User: The target is an ESX-1 secretion-associated protein from Nocardioidaceae: MPTFENPAVDATEAEQALRGLVHATRRIDAPSQIYGVLGSLSQAVASLSQALHQIGSFHDEHGARTDATIIDPRQTGAAYRASWDLHRAAEMLTSVGKSIDSAHTSEATIIYQPRHLAAPSHGHATNEFSL

The starting design is a 69-residue minibinder: MSEEERRRGYEAARIVILDLVAHAAQQVGEDQIRRDARWFLKKFARDFSITEEEFWELIEEGLAVVRAA

The predicted pose of the binder on its target:
């Protein structure tokens, strides 16, 4: 359950959820779920992108609290490197999200039909779906 | 701000920017580095009291250093 207040706990829970998703998608027994999964992953990628920008901005604001005329550049370089890498990672996630959104749109047009419903039966119908 | 303070800010910015460009060049090409650098323009100007023109000059200097290596 997200805390909305503890980023370390929320990051750990996100990692665990993604590990569960990896396992759950090895075999997809209910393919009608894929549309919803892609929609949720699109939102998760957008959220991750924003979180990475916000962490990078923390490093940017930390550097801004140091008087630039007395900054030792070698001591502050790590914060700038971290911020640069985080903002770039967030930008790359925007492109990942666009690809997921494209797949999500294509998925909306897919119709899944169970094999045993290919032809109607005489007076004894089964309406059971399976994949 | 004194001329000496401005010069110290510029030299500090140069050290940081050249380091960042060398770091980024391990992963992406020059055009991407220029696009990404725009994220930091306002922040570097604030942190080091340099102009936007000075920022871009330092980015290009860093790229030239990477090219020569």
């Amino acid at each position: 359950m997200p805390t909305f207040e503890n980023p370390a706990v929320d990051a750990t829970e996100a990692e665990q959820a993604l590990r569960g998703l990896v396992h759950a998608t090895r075999r997809i027994d209910a393919p009608s779920q894929i549309y919803g999964v892609l929609g949720s992953l699109s939102q998760a990628v957008a959220s991750l992108s924003q979180a990475l920008h916000q962490i990078g901005s923390f490093h940017d604001e930390h550097g801004a609290r140091t008087d630039a005329t007395i900054i030792d550049p070698r001591q502050t370089g790590a914060a700038y490197r971290a911020s640069w890498d985080l903002h770039r990672a967030a930008e790359m996630l925007t492109s990942v999200g666009k690809s997921i959104d494209s797949a999500h749109t294509s998925e909306a047009t897919i119709i899944y039909q169970p094999r045993h419903l290919a032809a109607p039966s005489h007076g004894h119908a089964t309406n059971e779906f399976s994949l | 701000m004194s001329e000496e303070e401005r010069r110290r800010g510029y030299e500090a910015a140069r050290i940081v920017i050249l380091d960042l460009v060398a770091h980024a060049a391990q992963q992406v090409g020059e055009d991407q580095i220029r696009r990404d650098a725009r994220w930091f323009l306002k922040k570097f100007a604030r942190d080091f009291s340099i102009t936007e023109e000075e920022f871009w000059e330092l980015i290009e200097e860093g790229l030239a250093v990477v090219r020569a290596a």

Where do they meet?

Reply: The binder's first two helices lie along a helical target surface. Target Tyr80 and Trp84 form its aromatic center, bordered by Pro73 and the charged Asp60, Arg81, Asp85, Arg88 and Glu91. All structures and binding effects here are computed, with nothing measured. Each variant alters the working design, meaning the best binder so far.

User: Glu5His + Ile33Gly + Asp47Met replaces a glutamate with no steady contact, an isoleucine against target Trp84 and an aspartate hydrogen-bonded to target Tyr80. Which binds more tightly, this variant or the start?

Reply: The start, by a wide predicted margin. The variant cannot be placed reliably. Glycine may loosen the binder's second helix, and methionine is a poor hydrogen-bond partner.

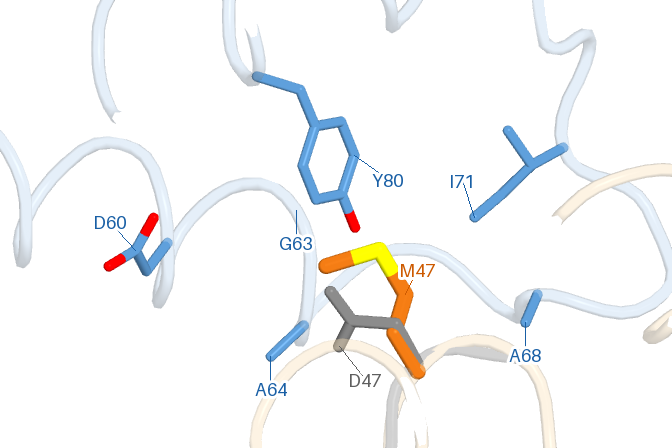
Asp47Met overlaid on the starting pose near target Asp60 and Tyr80, with the old side chain gray, the new orange and target residues blue. In every panel, a dashed line is a polar contact in that particular model; the description keeps to bonds found in a majority of the models.

User: Binder Asp36 pairs with target Arg88, Phe40 touches target Ser83, Trp84 and His87, and Arg46 grazes target Asp60. What does Asp36Leu + Phe40Glu + Arg46Tyr do to the complex?

Reply: It is predicted to weaken it greatly, leaving no dependable structure. Removing a salt bridge while pushing charge into an aromatic patch is probably costly.

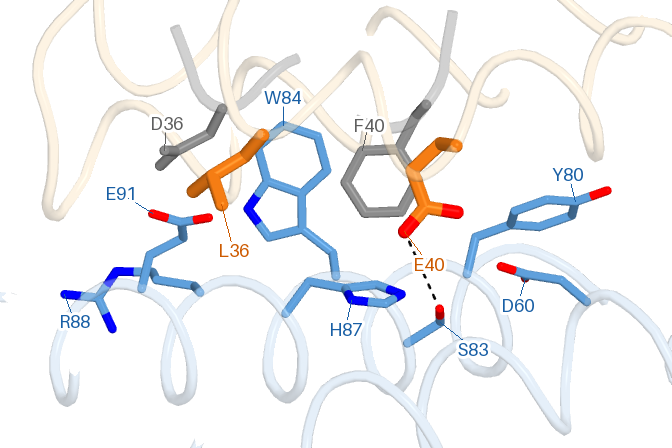
Phe40Glu and Asp36Leu beside target Trp84, His87 and Arg88.

User: Val16Ala + Asp36Tyr + Phe40Asn replaces that same aspartate and phenylalanine, plus a valine against target Pro73 and Tyr80. Is binding impaired?

Reply: Yes, in the prediction. The arrangement is uncertain, but alanine and asparagine likely offer too little nonpolar surface to the target's rings.

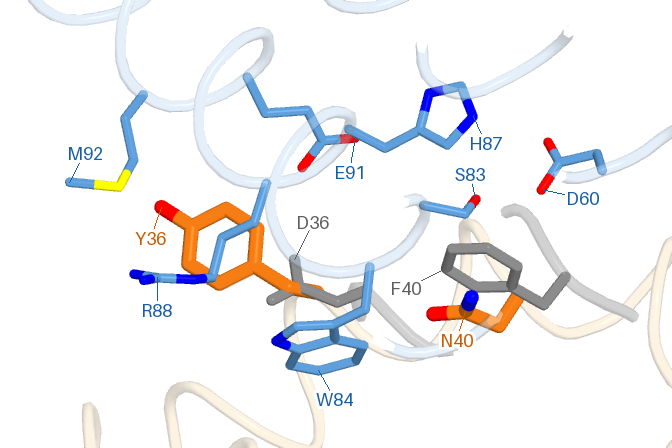
Asp36Tyr and Phe40Asn near target Ser83, Trp84 and Arg88.

User: Binder His23 hydrogen-bonds to target Asp85, while Gln32 and Phe48 touch target Arg88 and Tyr80, respectively. Does His23Tyr + Gln32Glu + Phe48Met strengthen binding?

Reply: No, modelled binding gets weaker. Without a trustworthy structure, loss of the histidine's hydrogen bond is only a possible cause.

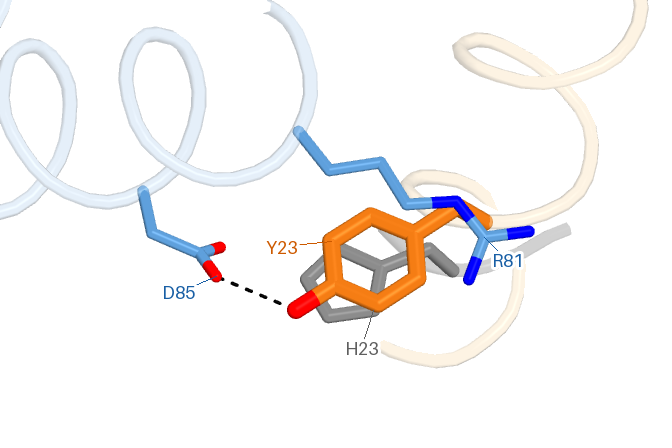
His23Tyr with target Arg81 and Asp85.

User: Ala24Tyr + Gln32Asp + Asp47Val alters residues that meet target Trp84, Arg88 and Tyr80, in that order. Would the complex be more or less stable?

Reply: Less stable, as computed, with no clear placement. Tyrosine may crowd the alanine's space, and valine's side chain cannot hydrogen-bond.

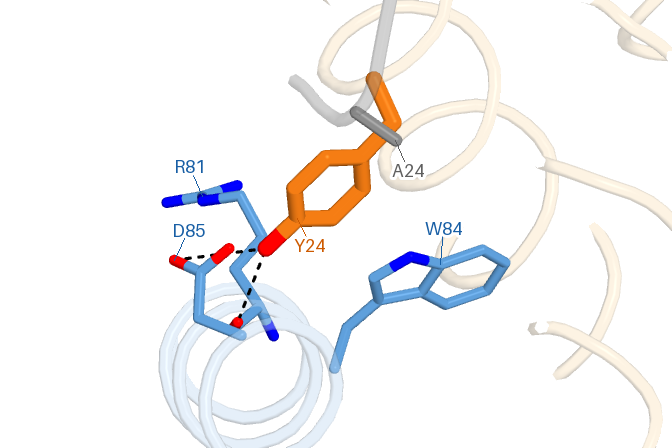
Ala24Tyr near target Arg81, Trp84 and Asp85.

User: Binder loop residue Val28 touches target Arg88, and Trp39 touches target His53 and hydrogen-bonds to target Glu91. Which binds more tightly, Val28Asp + Trp39Arg or the start?

Reply: The variant is predicted to bind far more tightly and becomes the working design. Asp28 forms a salt bridge with target Arg88, while Arg39 forms one with target Glu91 and rests against target His87. Complementary charge probably explains the gain, though neither change is isolated.

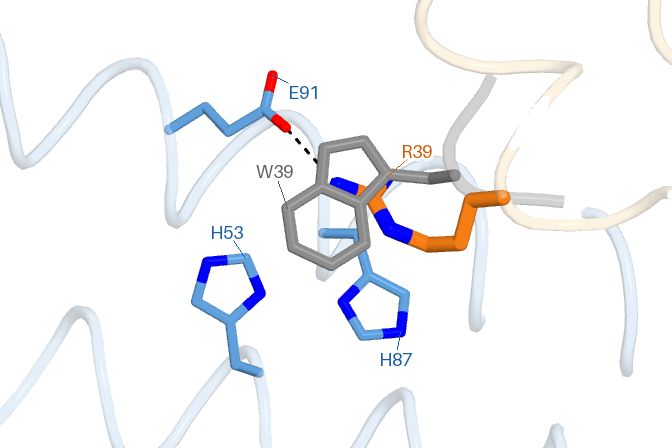
Trp39Arg among target His53, His87 and Glu91.

User: Leu20Phe + Arg39Ser replaces that arginine and a first-helix leucine nestled against target Tyr80, Arg81 and Trp84. What happens to the strength of the complex?

Reply: Predicted strength falls sharply, and the binder's position becomes uncertain. Serine cannot keep the salt bridge, and phenylalanine may fit the leucine's space poorly.

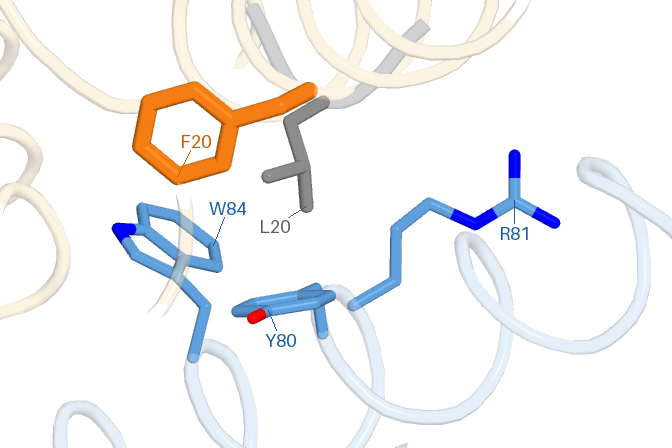
Leu20Phe beside target Tyr80, Arg81 and Trp84.

User: Val16Phe + Leu20Phe + Arg39Leu alters the same positions, plus the valine touching target Pro73, Gly77 and Tyr80. Does binding suffer?

Reply: Yes, severely, according to the model. No reliable arrangement emerges, but the added rings may overfill the first helix's contact face, and leucine offers target Glu91 no charge.

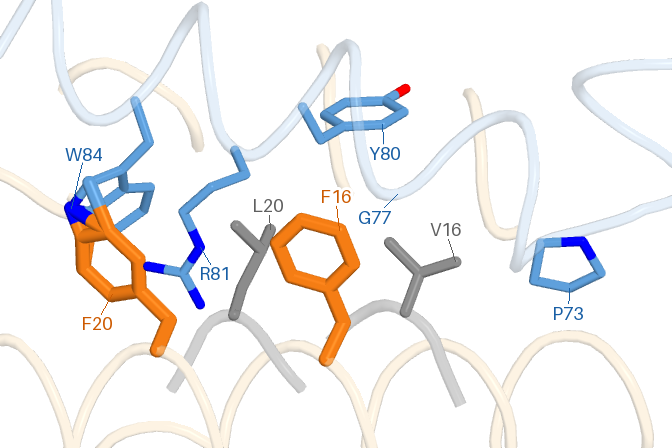
Val16Phe and Leu20Phe near target Pro73, Gly77 and Tyr80.

User: Binder Ile15 and Ile33 lie against target Pro73 and Trp84, respectively, and Asp19 pairs with target Arg81. Does Ile15Met + Asp19Arg + Ile33Leu strengthen binding?

Reply: No, predicted binding is much weaker. Leu33 keeps its contact, but Met15 only brushes the proline, and Arg19 loses the salt bridge and approaches target Arg74. Repulsion between those positive charges likely contributes.

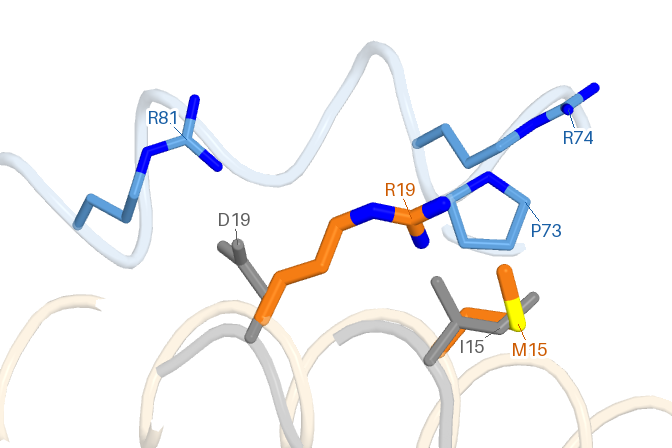
Ile15Met and Asp19Arg with target Pro73, Arg74 and Arg81.

User: Binder Gly9 has no steady contact, Ala24 touches target Trp84, and Asp28 pairs with target Arg88. Would Gly9Leu + Ala24Met + Asp28Val make the complex more or less stable?

Reply: More stable in the prediction, so all three changes carry forward. Met24 reaches target Trp84 and Arg88, Val28 only skims that arginine, and Leu9 finds no steady partner. Binder Asp36 also gains a hydrogen bond to target Trp84. Methionine may improve packing while leucine steadies the first helix, and the loop's salt bridge appears dispensable.

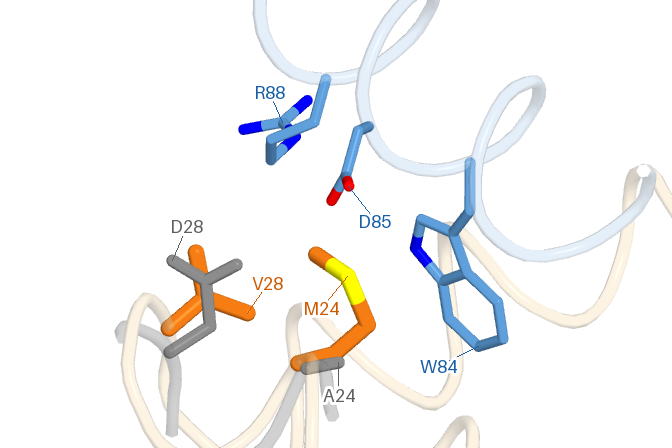
Ala24Met and Asp28Val near target Trp84, Asp85 and Arg88.

User: Binder Asp36 now bonds with target Trp84 and Arg88, Arg39 pairs with target Glu91, and Phe40 touches target Tyr80, Ser83 and Trp84. Which binds more tightly, Asp36Glu + Arg39Lys + Phe40Tyr or the working design?

Reply: The variant, as modelled, and it becomes the working design. Tyr40 keeps the ring contacts and adds hydrogen bonds to target Ser83 and the backbone of target Trp84. Lys39 preserves its salt bridge. Glu36 still bonds to the tryptophan, but loses its salt bridge and sits near the like-charged target Glu91. The new hydroxyl plausibly helps, although its share cannot be separated.

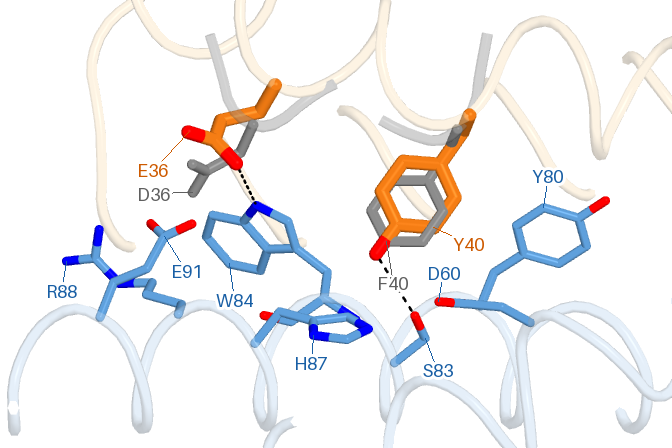
Phe40Tyr and Asp36Glu among target Tyr80, Ser83, Trp84 and Glu91.

User: Binder Met24 rests on target Trp84, and Phe44 on target Tyr80. What does Met24Ile + Phe44Met do to binding strength?

Reply: Nothing notable is predicted, so the working design stays. Both replacements keep those partners, suggesting some freedom in nonpolar shape here.

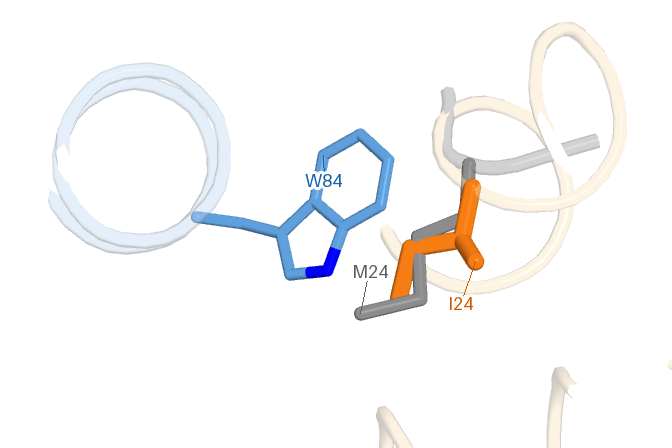
Met24Ile beside target Trp84.

User: Leu9Phe + Leu20Gln + Tyr40Asn replaces a leucine grazing target Arg65, another against target Tyr80 and Arg81, and the hydrogen-bonding tyrosine. Is binding impaired?

Reply: Yes, heavily, by the prediction. The binder shifts, with Phe9 meeting target Ile70, Gln20 meeting target Trp84, and Asn40 holding no steady contact. The polar replacements probably cover the aromatic center poorly.

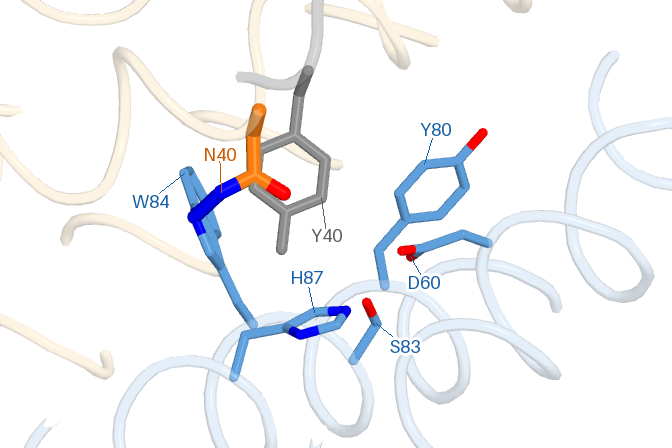
Tyr40Asn near target Tyr80, Ser83 and Trp84.

User: Leu20Val + Lys39Asn shortens that same central leucine and replaces the lysine paired with target Glu91. Does it strengthen binding?

Reply: No, binding is expected to weaken. Val20 touches target Trp84 instead of Tyr80 and Arg81, and Asn39 has no steady partner. Shorter reach, the missing salt bridge or both could be responsible.

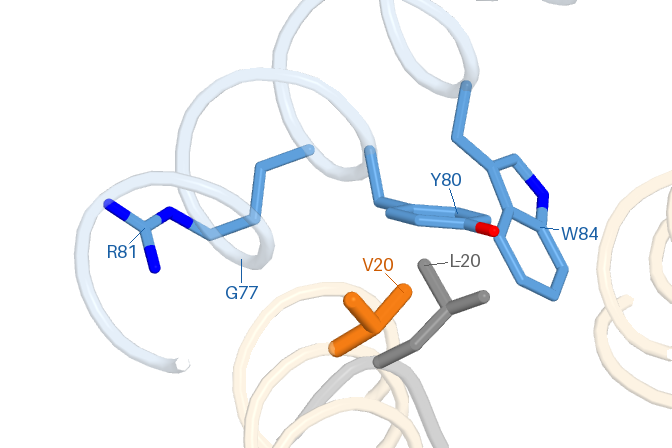
Leu20Val with target Tyr80, Arg81 and Trp84.

User: Asp19Trp + Phe44Val replaces the aspartate paired with target Arg81 and a ring against target Tyr80. Would the complex be more or less stable?

Reply: Far less stable, as computed. Trp19 lies against target Arg74 and Arg81, and Val44 still meets target Tyr80, but binder Leu20 loses touch with that tyrosine. Bulk seems a poor substitute for negative charge beside these arginines.

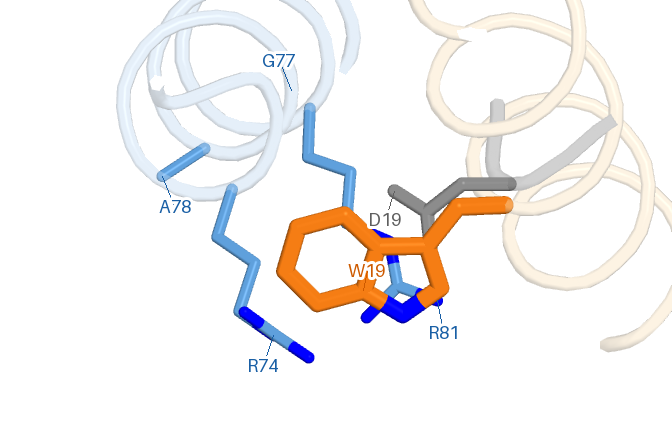
Asp19Trp near target Arg74 and Arg81.

User: Binder Val28 touches target Trp84, Lys43 lies against target Asp60 and Tyr80, and Ser49 brushes target Arg65. Which binds more tightly, Val28Ile + Lys43Tyr + Ser49Gly or the working design?

Reply: Neither; they look equivalent in the model, and the working design stays. Ile28 and Tyr43 keep the same neighbors, while Gly49 gives up a contact that was probably marginal.

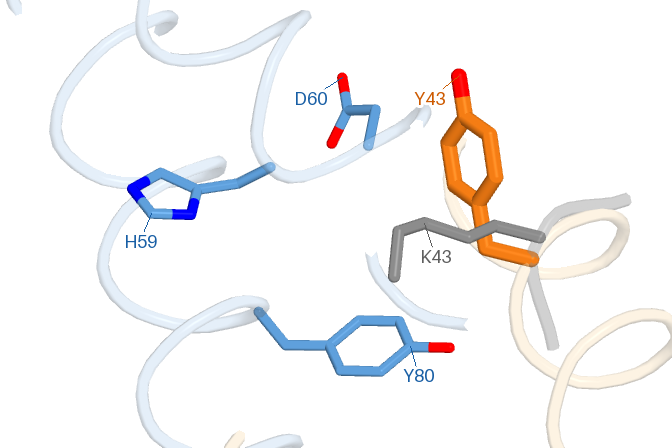
Lys43Tyr beside target His59, Asp60 and Tyr80.

User: Val28Ile + Lys43Tyr + Leu63Lys repeats two of those changes and replaces a third-helix leucine with no steady target contact. What does it do to the complex?

Reply: Predicted strength is about the same, and nothing carries forward. Ile28 and Tyr43 again keep their neighbors, and Lys63 makes no lasting contact. Binder position 43 apparently does not require a positive charge.

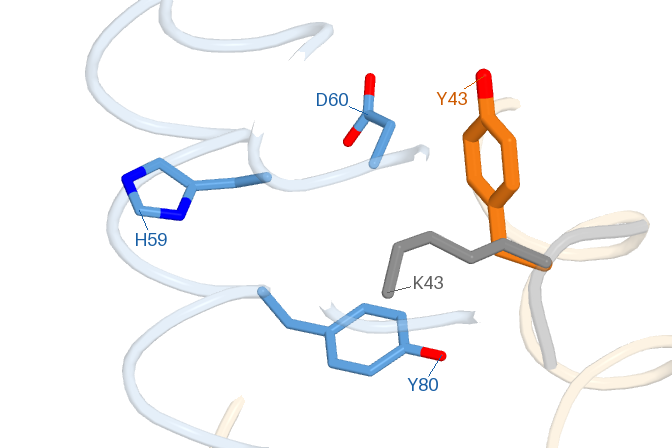
Lys43Tyr in this variant, with target His59, Asp60 and Tyr80.

User: Binder Ala12 grazes target Pro73, while Glu36 and Tyr40 both hydrogen-bond to target Trp84. Does Ala12Phe + Glu36Arg + Tyr40Asn impair binding?

Reply: Yes, computed binding is weaker. Phe12 reaches target Pro73 and Thr76, and Arg36 leans on target Trp84, but Asn40 again has no steady partner. Extra contact at the edge seemingly cannot repay losses at the center.

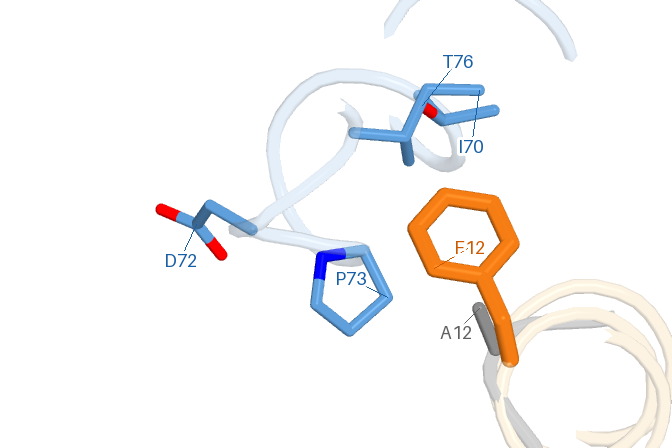
Ala12Phe near target Pro73 and Thr76.

User: Binder Gln27 touches target Trp84, Tyr40 spans target Tyr80, Ser83 and Trp84, and Lys43 meets target Asp60 and Tyr80. Does Gln27Asp + Tyr40His + Lys43His strengthen binding?

Reply: No, it is predicted to be far weaker. Asp27 gains a salt bridge with target Arg88 and His40 hydrogen-bonds to target Trp84, but neither histidine holds target Tyr80. Reduced coverage of that ring may outweigh the new charge pair.

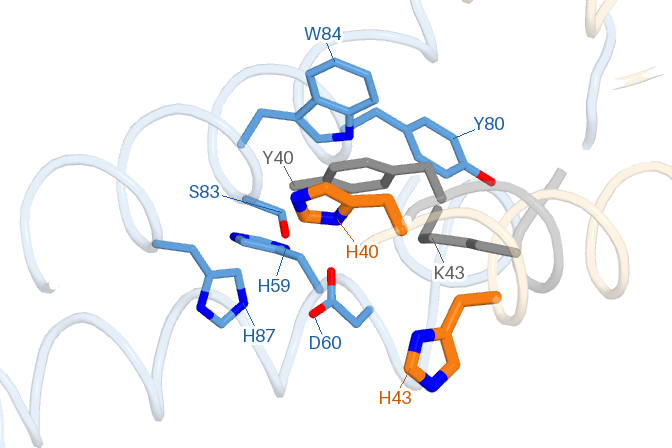
Tyr40His and Lys43His among target Asp60, Tyr80, Ser83 and Trp84.

User: Which design is best overall?

Reply: The one carrying Gly9Leu + Ala24Met + Asp36Glu + Trp39Lys + Phe40Tyr relative to the start. It is predicted to bind far better than the start, with a confidently modelled interface: MSEEERRRLYEAARIVILDLVAHMAQQVGEDQIRREARKYLKKFARDFSITEEEFWELIEEGLAVVRAA

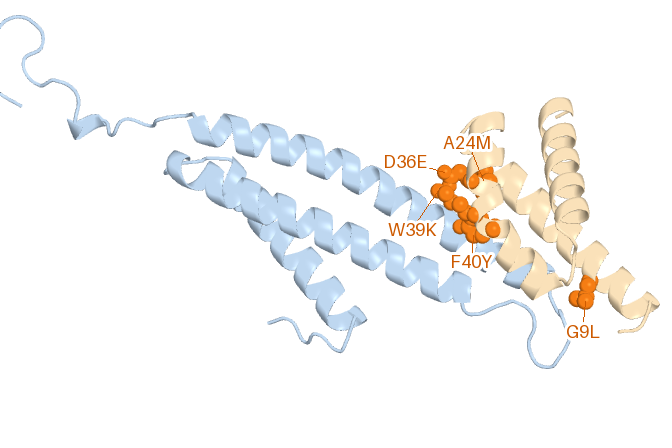
The whole final complex, with the target pale blue, the binder pale orange and side chains that differ from the start as orange spheres.

User: What does this target want from a binder?

Reply: The predictions favor close coverage of target Tyr80 and Trp84. On the binder, that means a large ring at position 40, with tyrosine adding hydrogen bonds, leucine at 20, a compact valine at 16, and methionine or isoleucine at 24. Binder Phe44 and Phe48 help surround the target tyrosine, with methionine tolerated at 44.

Around that center, they favor matched charges: aspartate at binder position 19 for target Arg81, and lysine or arginine at 39 for target Glu91. The best design also keeps hydrogen bonds from binder His23, Glu36 and Asp47 to target Asp85, Trp84 and Tyr80, respectively. Binder positions 28 and 43 allow some variety.

They disfavor variants with smaller polar residues at binder position 40, phenylalanine, glutamine or valine at 20, or a lost salt bridge at 19 or 39. Because every variant combines changes, each preference for a single position remains an inference.